# Design review: a minibinder against Nosema nucleolar essential protein 1

The target was Nucleolar essential protein 1 from Nosema, and the starting design was a 71-residue minibinder. Every structure and outcome here was computed, so all statements about binding are predictions rather than measurements.

Target sequence: MTFLTVILKNSEILKKNDAFYKTHRSLKILLTSPLAKTSYLRVILHTSSNVMIELNSKLDIPSDIDEYSEMMEYLSKRMKLKTSDNKILAKVVKSKIEEHLDPNTYKIGLSPEGKQLTIDNSENVSYSVFINVDKEKEMNYEVEYNIRVSDYELGIDHSLFRLVNLFEKAYEIF

Starting design: MSLLEQLRAGKLLSYREAQDLYDEMLENGPPPPSEDPPPGFTIEEYEAKQARWYDDMIEFRAEFYKQRAAQ

In silico complex, binder last:
Amino acid sequence: MTFLTVILKNSEILKKNDAFYKTHRSLKILLTSPLAKTSYLRVILHTSSNVMIELNSKLDIPSDIDEYSEMMEYLSKRMKLKTSDNKILAKVVKSKIEEHLDPNTYKIGLSPEGKQLTIDNSENVSYSVFINVDKEKEMNYEVEYNIRVSDYELGIDHSLFRLVNLFEKAYEIF
Amino acid sequence: MSLLEQLRAGKLLSYREAQDLYDEMLENGPPPPSEDPPPGFTIEEYEAKQARWYDDMIEFRAEFYKQRAAQ
């Protein structure tokens, strides 16, 4: 089964700066998608302060910004979000990103100058897409190659909608 | 009437029609997919159009599935 992992680099969950609001919008795009609802998608936050958070595709991201902020504050203090039946919806992790990726995953970024991706849905193929939330900061991760979702440099919202749509079409999910 | 408004009013779409229209919304986002406002827009007008487009993209597929589940 092909997996898509989206890694949001330079994300922000506590300080309400521009990256904080972009992180919130990015999570809404990703986690409300049909791709997330079928569990083909995993999301990892890698914050500017070097905190890593794994998010389950079932996590419901509050649309209200104050509720979202409270959820993220709770997560940062408790290290986990769980359901009443102990199913983990989010957890803070302290290891290197590579320890959370499939050994054979393609590690890719987005660029207008990147390759047009034909998604390989062969057994044991997975993709890990690194997205920089804060363009004023370096991503500090060397991807294997970039893919093109548009001929133009797009804002993060457009890029994520196109990315998710690309994978949804490849997996015949709508 | 927007596509989302038509869905909320009970218009039934096939999966193919929904996919084609979603692709159109994605490709033709109002305003164009760029970071800078076009000439003649205030920053506030442009941000409002982008925010509306963002909301419409998320809500379209949710509303489509909600209505099909009600069938």

The binder sat on the target with its second and third helices and the loop between them. Binder L26, W53, Y54, M57 and I58 gathered around target F161, while A18, Q19, Y22, R61, F64 and Y65 surrounded target F174. Binder D23, E27, E35 and R61 formed salt bridges with target K169, R162, K135 and E168, respectively.

Each design below was made from the incumbent, the best design up to that point, and compared with it. Swaps always refer to binder residues.

## The loop and the start of helix 3

P31G/D36N/I43P/Q50K was predicted to be tolerated, with no real gain or loss. None of these positions held a steady target contact before or after. Nearby, binder P32 picked up target Y152 while binder P33 let go of target H158. The starting design remained the incumbent.

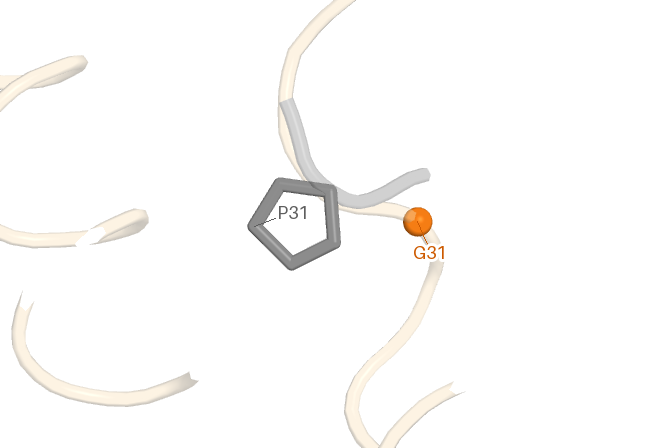
P31G, with the old binder overlaid on the new pose and no target residue near enough to draw; close-ups show old side chains in gray, new ones in orange and target residues in blue. Only one of the repeated predictions is pictured each time, with dashes for its possible hydrogen bonds; the description keeps to bonds found in a majority of the models.

I43P alone was likewise predicted to be neutral and was not kept. Neither side chain engaged the target from this spot in helix 3, which probably explains the indifference.

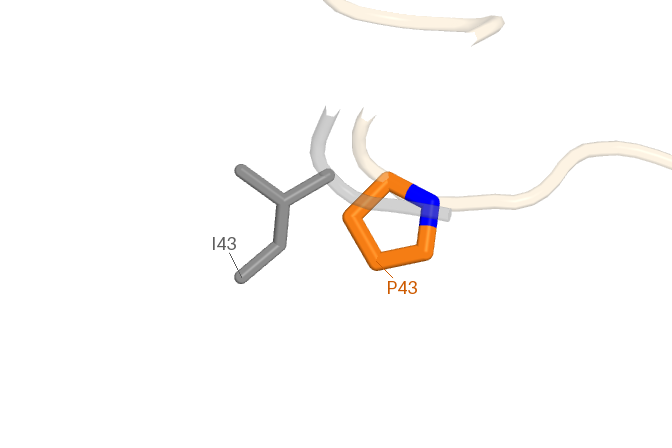
I43P, with no target residue close enough to appear.

P31K was predicted to be advantageous and became the incumbent. The loop proline had made no lasting contact, whereas lysine lay against target Y152. Binder I58 also gained target I29, though P33 lost target H158. Lysine's long hydrocarbon stem can rest on an aromatic ring, which may have outweighed placing its positive charge near target R162.

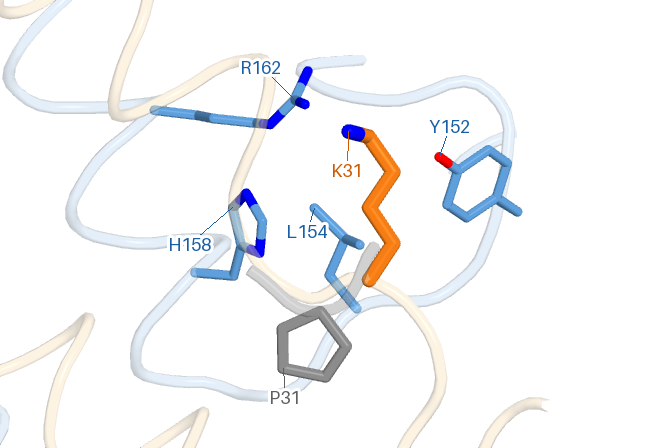
P31K beside target Y152, L154, H158 and R162, with the old binder overlaid on the new pose.

## Helix 3 and the surface around target F161

For F64Y, the prediction was essentially no change, and the swap was set aside. Both rings, late in helix 3, rested on target F174, so the added hydroxyl appeared to matter little. Surrounding contacts were both gained and lost.

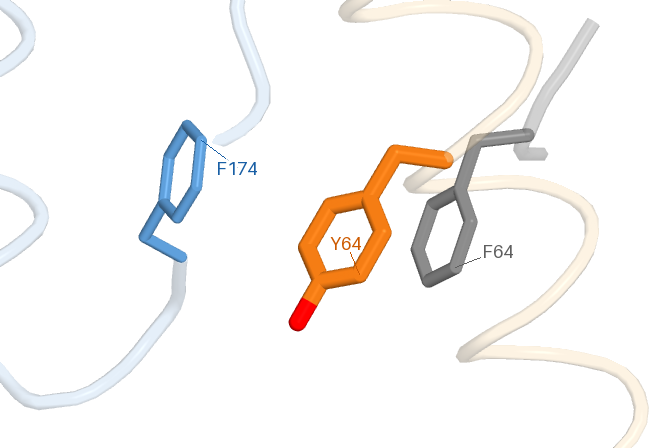
F64Y next to target F174.

Q50R was predicted to be severely damaging. The glutamine in helix 3 had no steady partner on the target, yet with arginine the binder could not be placed reliably. The contacts did not explain this, especially as lysine had been tolerated here alongside other swaps.

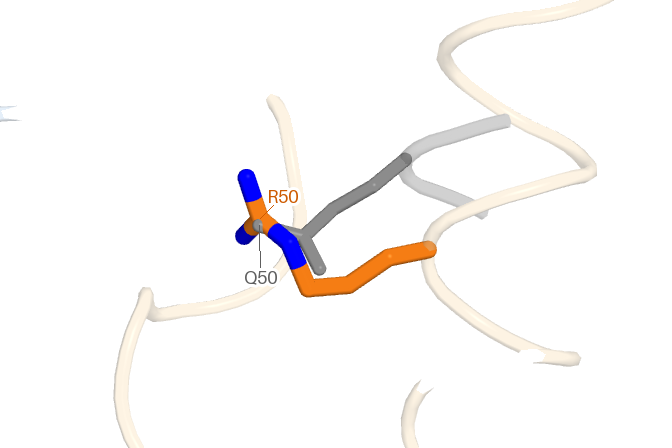
Q50R, with the variant overlaid on the earlier pose and no target residue within drawing range.

L26H was also predicted to do great damage. From helix 2, leucine had nestled against target F161, R162 and N165, with a backbone hydrogen bond to H158. The histidine design had no dependable binding mode, possibly because a flat, polar ring fitted poorly where a branched hydrophobic group had been.

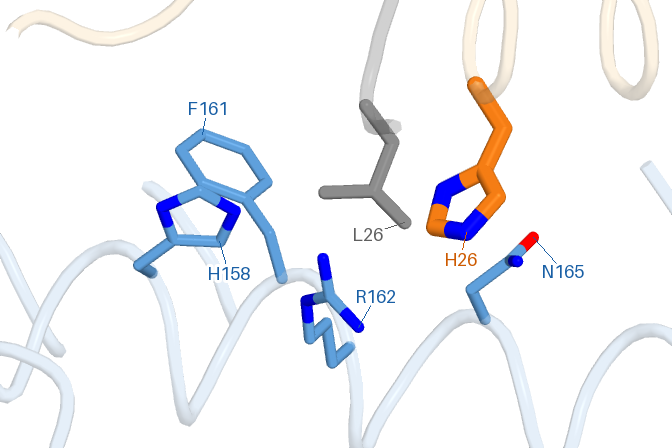
L26H overlaid on the earlier pose, among target H158, F161, R162 and N165.

K31N/W53G/Y54L/Y65F was predicted to be highly damaging, and its position on the target was uncertain. It removed the lysine on target Y152, the tryptophan on H158 and F161, and the tyrosine spanning R25, I29, D157 and F161. It also removed the hydroxyl of binder Y65, a residue that had hydrogen-bonded to the target F174 backbone. No single swap could be blamed.

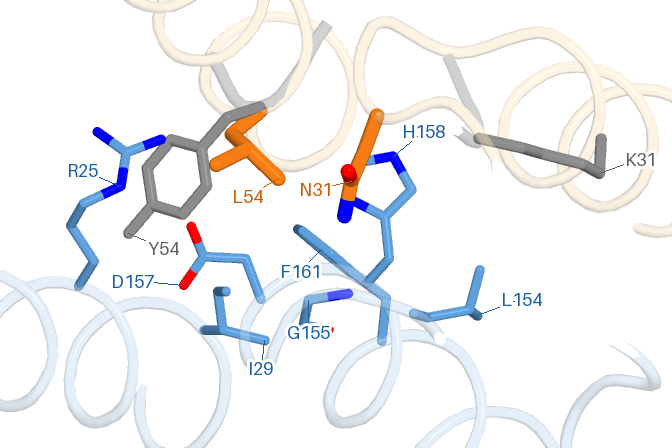
Y54L and K31N, with target R25, I29, L154, G155, D157, H158 and F161.

Y54Q by itself brought a large predicted penalty and again left no trustworthy pose. This helix 3 tyrosine had combined broad packing with a hydrogen bond to the target R25 backbone. Glutamine can also donate hydrogen bonds, but it probably lacked the reach and ring surface to cover target I29 and F161.

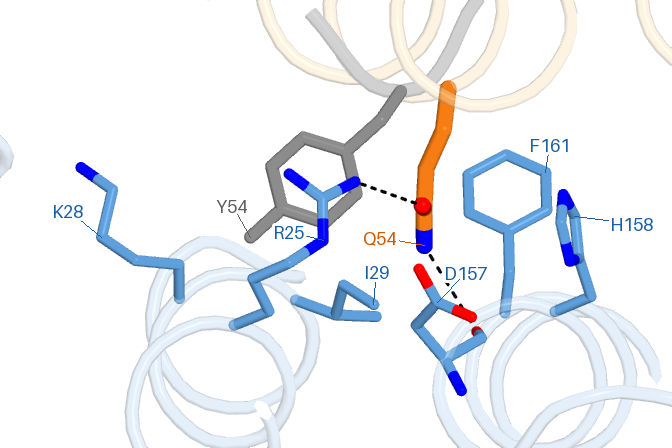
Y54Q amid target R25, K28, I29, D157, H158 and F161.

## Both helices and the patch around target F174

Y15N/A18Y/Y22N/L26N, all in helix 2, was predicted to be damaging. Binder Y18 reached target P34 and hydrogen-bonded to E168, but positions 15, 18 and 22 all left target F174, as did R61 and Y65. Binder N22 met target N165, and N26 held only R162, giving up F161. The new polar contacts apparently did not repay the lost hydrophobic packing.

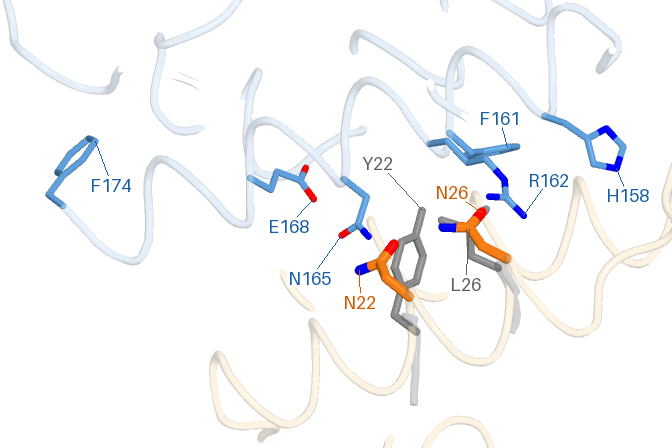
L26N and Y22N, with target H158, F161, R162, N165, E168 and F174.

Heavy damage was predicted for Q50A/W53L/R61K/Y65W. Position 50 stayed out of contact, and binder K61 preserved the arginine's packing and its salt bridge to target E168. However, L53 lost the tryptophan's hold on target H158 and F161, W65 only grazed F174, and binder Y54 lost target R25. Those losses were plausible causes, though none was isolated.

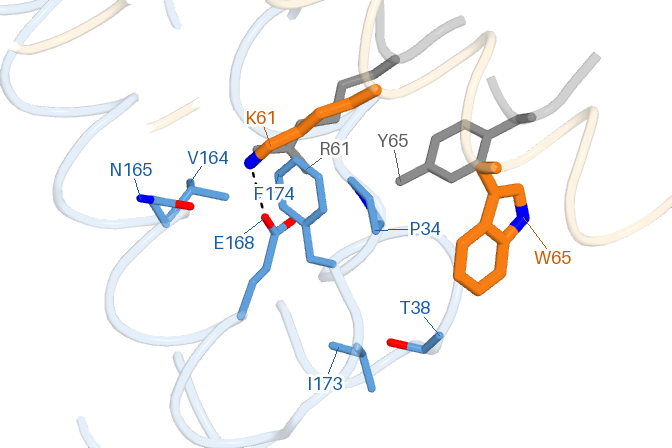
R61K and Y65W near target P34, T38, V164, N165, E168, I173 and F174.

A18V/E27Y/F60L/R61Y was predicted to be strongly damaging as well. Binder V18 stayed on target F174, while L60 lost the phenylalanine's faint contact with it. Y27 still touched target R162, and Y61 lay along target T32, S33, P34 and F161, but neither neutral ring could keep the salt bridge its predecessor had made. Losing those charge pairs may have contributed.

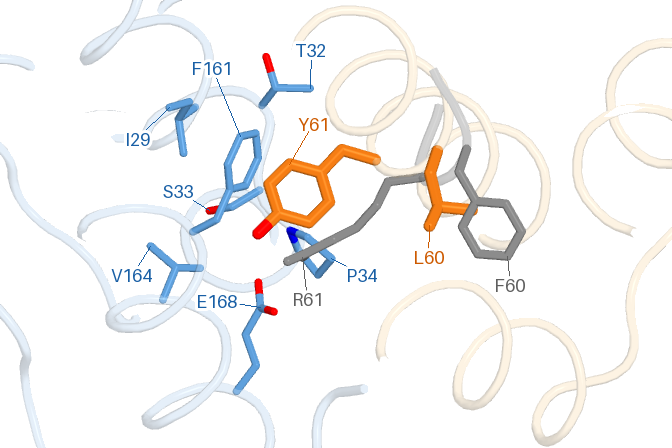
R61Y and F60L, with target I29, T32, S33, P34, F161, V164 and E168.

With Q19I/D23W/W53H/I58G, the predicted damage was severe, and no reliable complex emerged. The original residues had supplied packing on target F174, a salt bridge to K169, and cover for H158, F161 and I29. Glycine also tends to destabilize helices, so several explanations remained open.

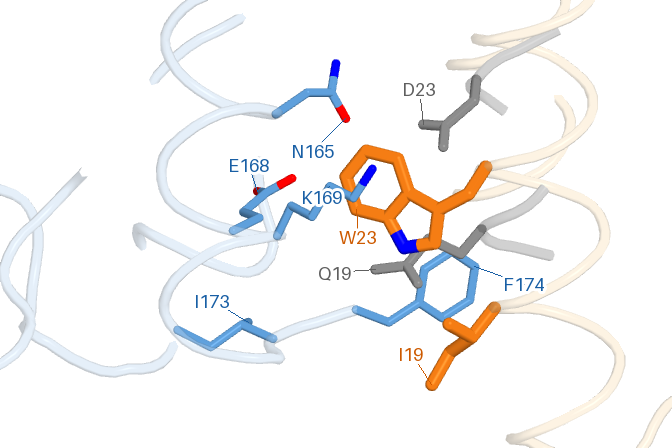
D23W and Q19I beside target N165, E168, K169, I173 and F174.

Q19L was predicted to be damaging. Leucine in helix 2 kept the glutamine's contact with target F174 and added K169. Despite some gains elsewhere, binder A18 and Y65 lost their packing on F174, and R61 lost its bridge to target E168. A polar residue may suit this partly charged edge better.

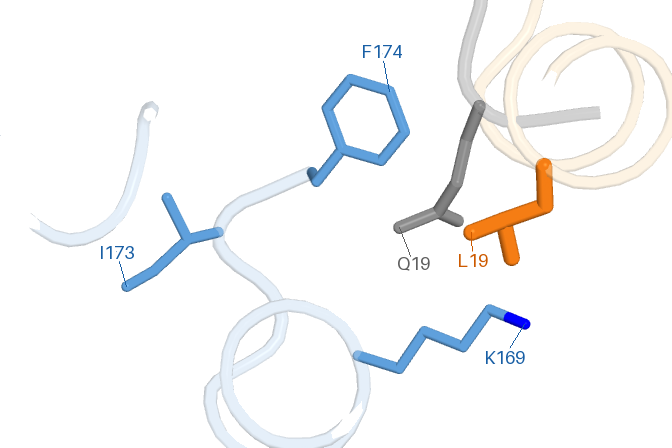
Q19L next to target K169, I173 and F174.

## The loop and the charged rim

P32H/P33D/Q50R/F64Y was predicted to be advantageous and replaced the incumbent. Neither loop proline had held a steady contact. Binder H32 merely brushed target G155, but D33 formed salt bridges with target K22 and K135 and hydrogen-bonded to the I156 backbone. Binder R50 paired with target D157, despite lying against the like-charged R25, and Y64 stayed on target F174. Binder K31 also gained a backbone hydrogen bond with target G155, E35 reached K22, and W53 reached D157.

An acid between two lysines made good chemical sense, and removing the prolines may have let the loop settle differently. Still, the gain belonged to the group: on their own, F64Y had been neutral and Q50R severely damaging in the predictions.

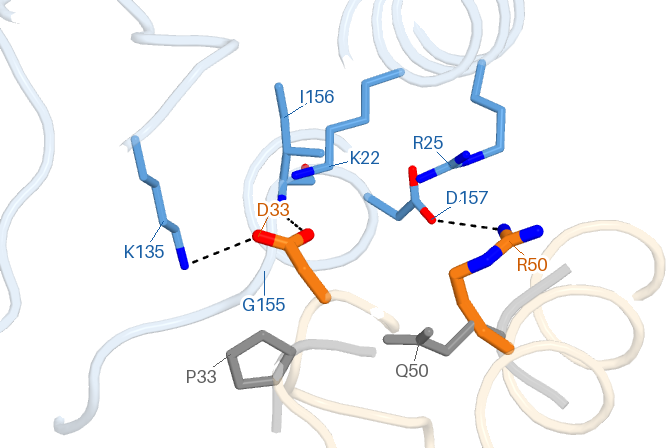
P33D and Q50R with target K22, R25, K135, G155, I156 and D157, the old binder overlaid on the new pose.

## The ends of helices 2 and 3

R68W was predicted to be tolerated without improving on the incumbent, which stayed. Near the end of helix 3, arginine's hydrogen bond to the target F174 backbone gave way to tryptophan packing on I173. Binder Q19 picked up a hydrogen bond to that backbone, perhaps evening the trade.

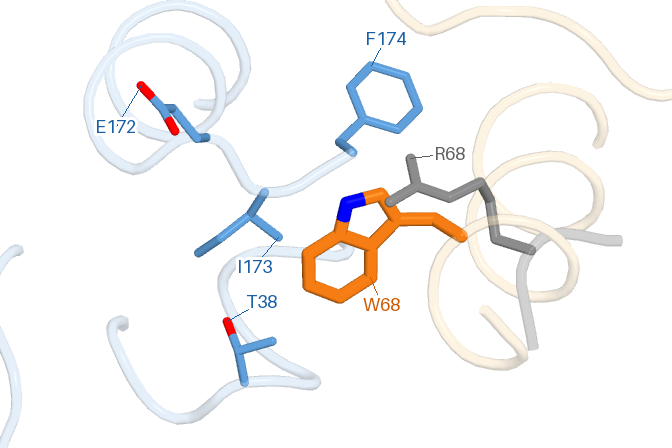
R68W near target T38, E172, I173 and F174.

The prediction for L26Y was substantial damage. Tyrosine touched target R162 and N165 but lost leucine's packing on F161 and the backbone hydrogen bond to H158. Together with the histidine and asparagine designs, this suggested a site suited to a compact, nonpolar side chain.

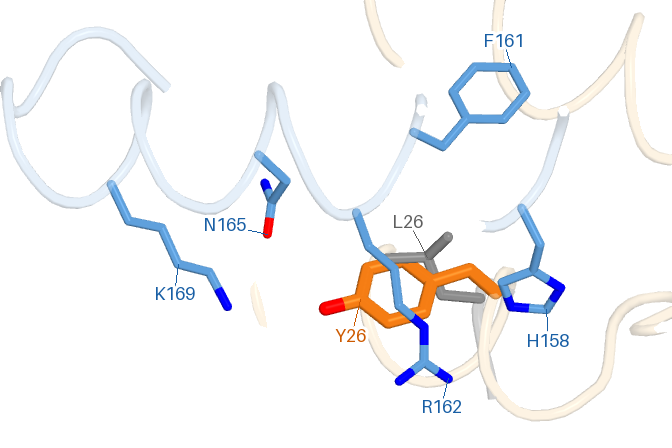
L26Y among target H158, F161, R162, N165 and K169.

## What the target wants from a binder

The best design carried P31K/P32H/P33D/Q50R/F64Y. It was predicted to be greatly advantageous over the start, with a confidently modelled interface.

Final design: MSLLEQLRAGKLLSYREAQDLYDEMLENGPKHDSEDPPPGFTIEEYEAKRARWYDDMIEFRAEYYKQRAAQ

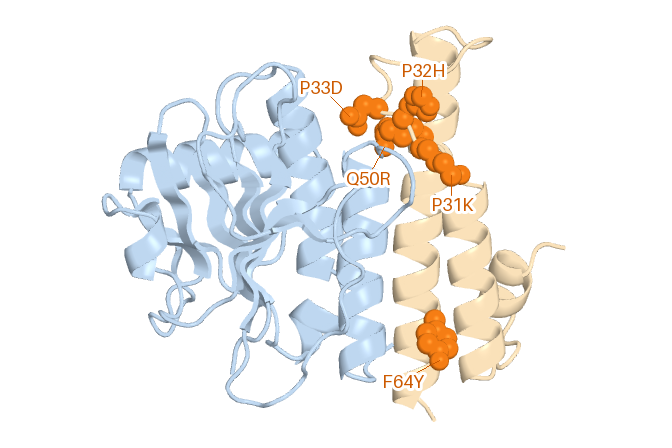
The whole final complex, with the target in pale blue, the binder in pale orange and side chains that differ from the start as orange spheres.

The predictions favor a hydrophobic core on target F161. Single swaps most clearly supported leucine at binder position 26 and tyrosine at 54. W53, M57 and I58 completed that core, although W53 and I58 were changed only in groups and M57 was never tested. Target F174 was covered by binder Y15, Q19, Y22 and Y64, with glutamine preferred to leucine at 19 and either phenylalanine or tyrosine acceptable at 64.

Around the core, the predictions favor complementary charges: binder D23 with target K169, E27 with R162, and D33 with K22 and K135. They also favor lysine at 31, lying along target Y152, L154 and H158. Binder R61 finished with hydrogen bonds to target I29 and T32, so its original salt bridge appeared dispensable. Positions 43 and 68 each accepted a very different side chain.

The predictions argue against polar or bulky rings at 26, shrinking the aromatics at 53 and 54, stripping cover from target F174, and introducing R50 without the swaps that accompanied it.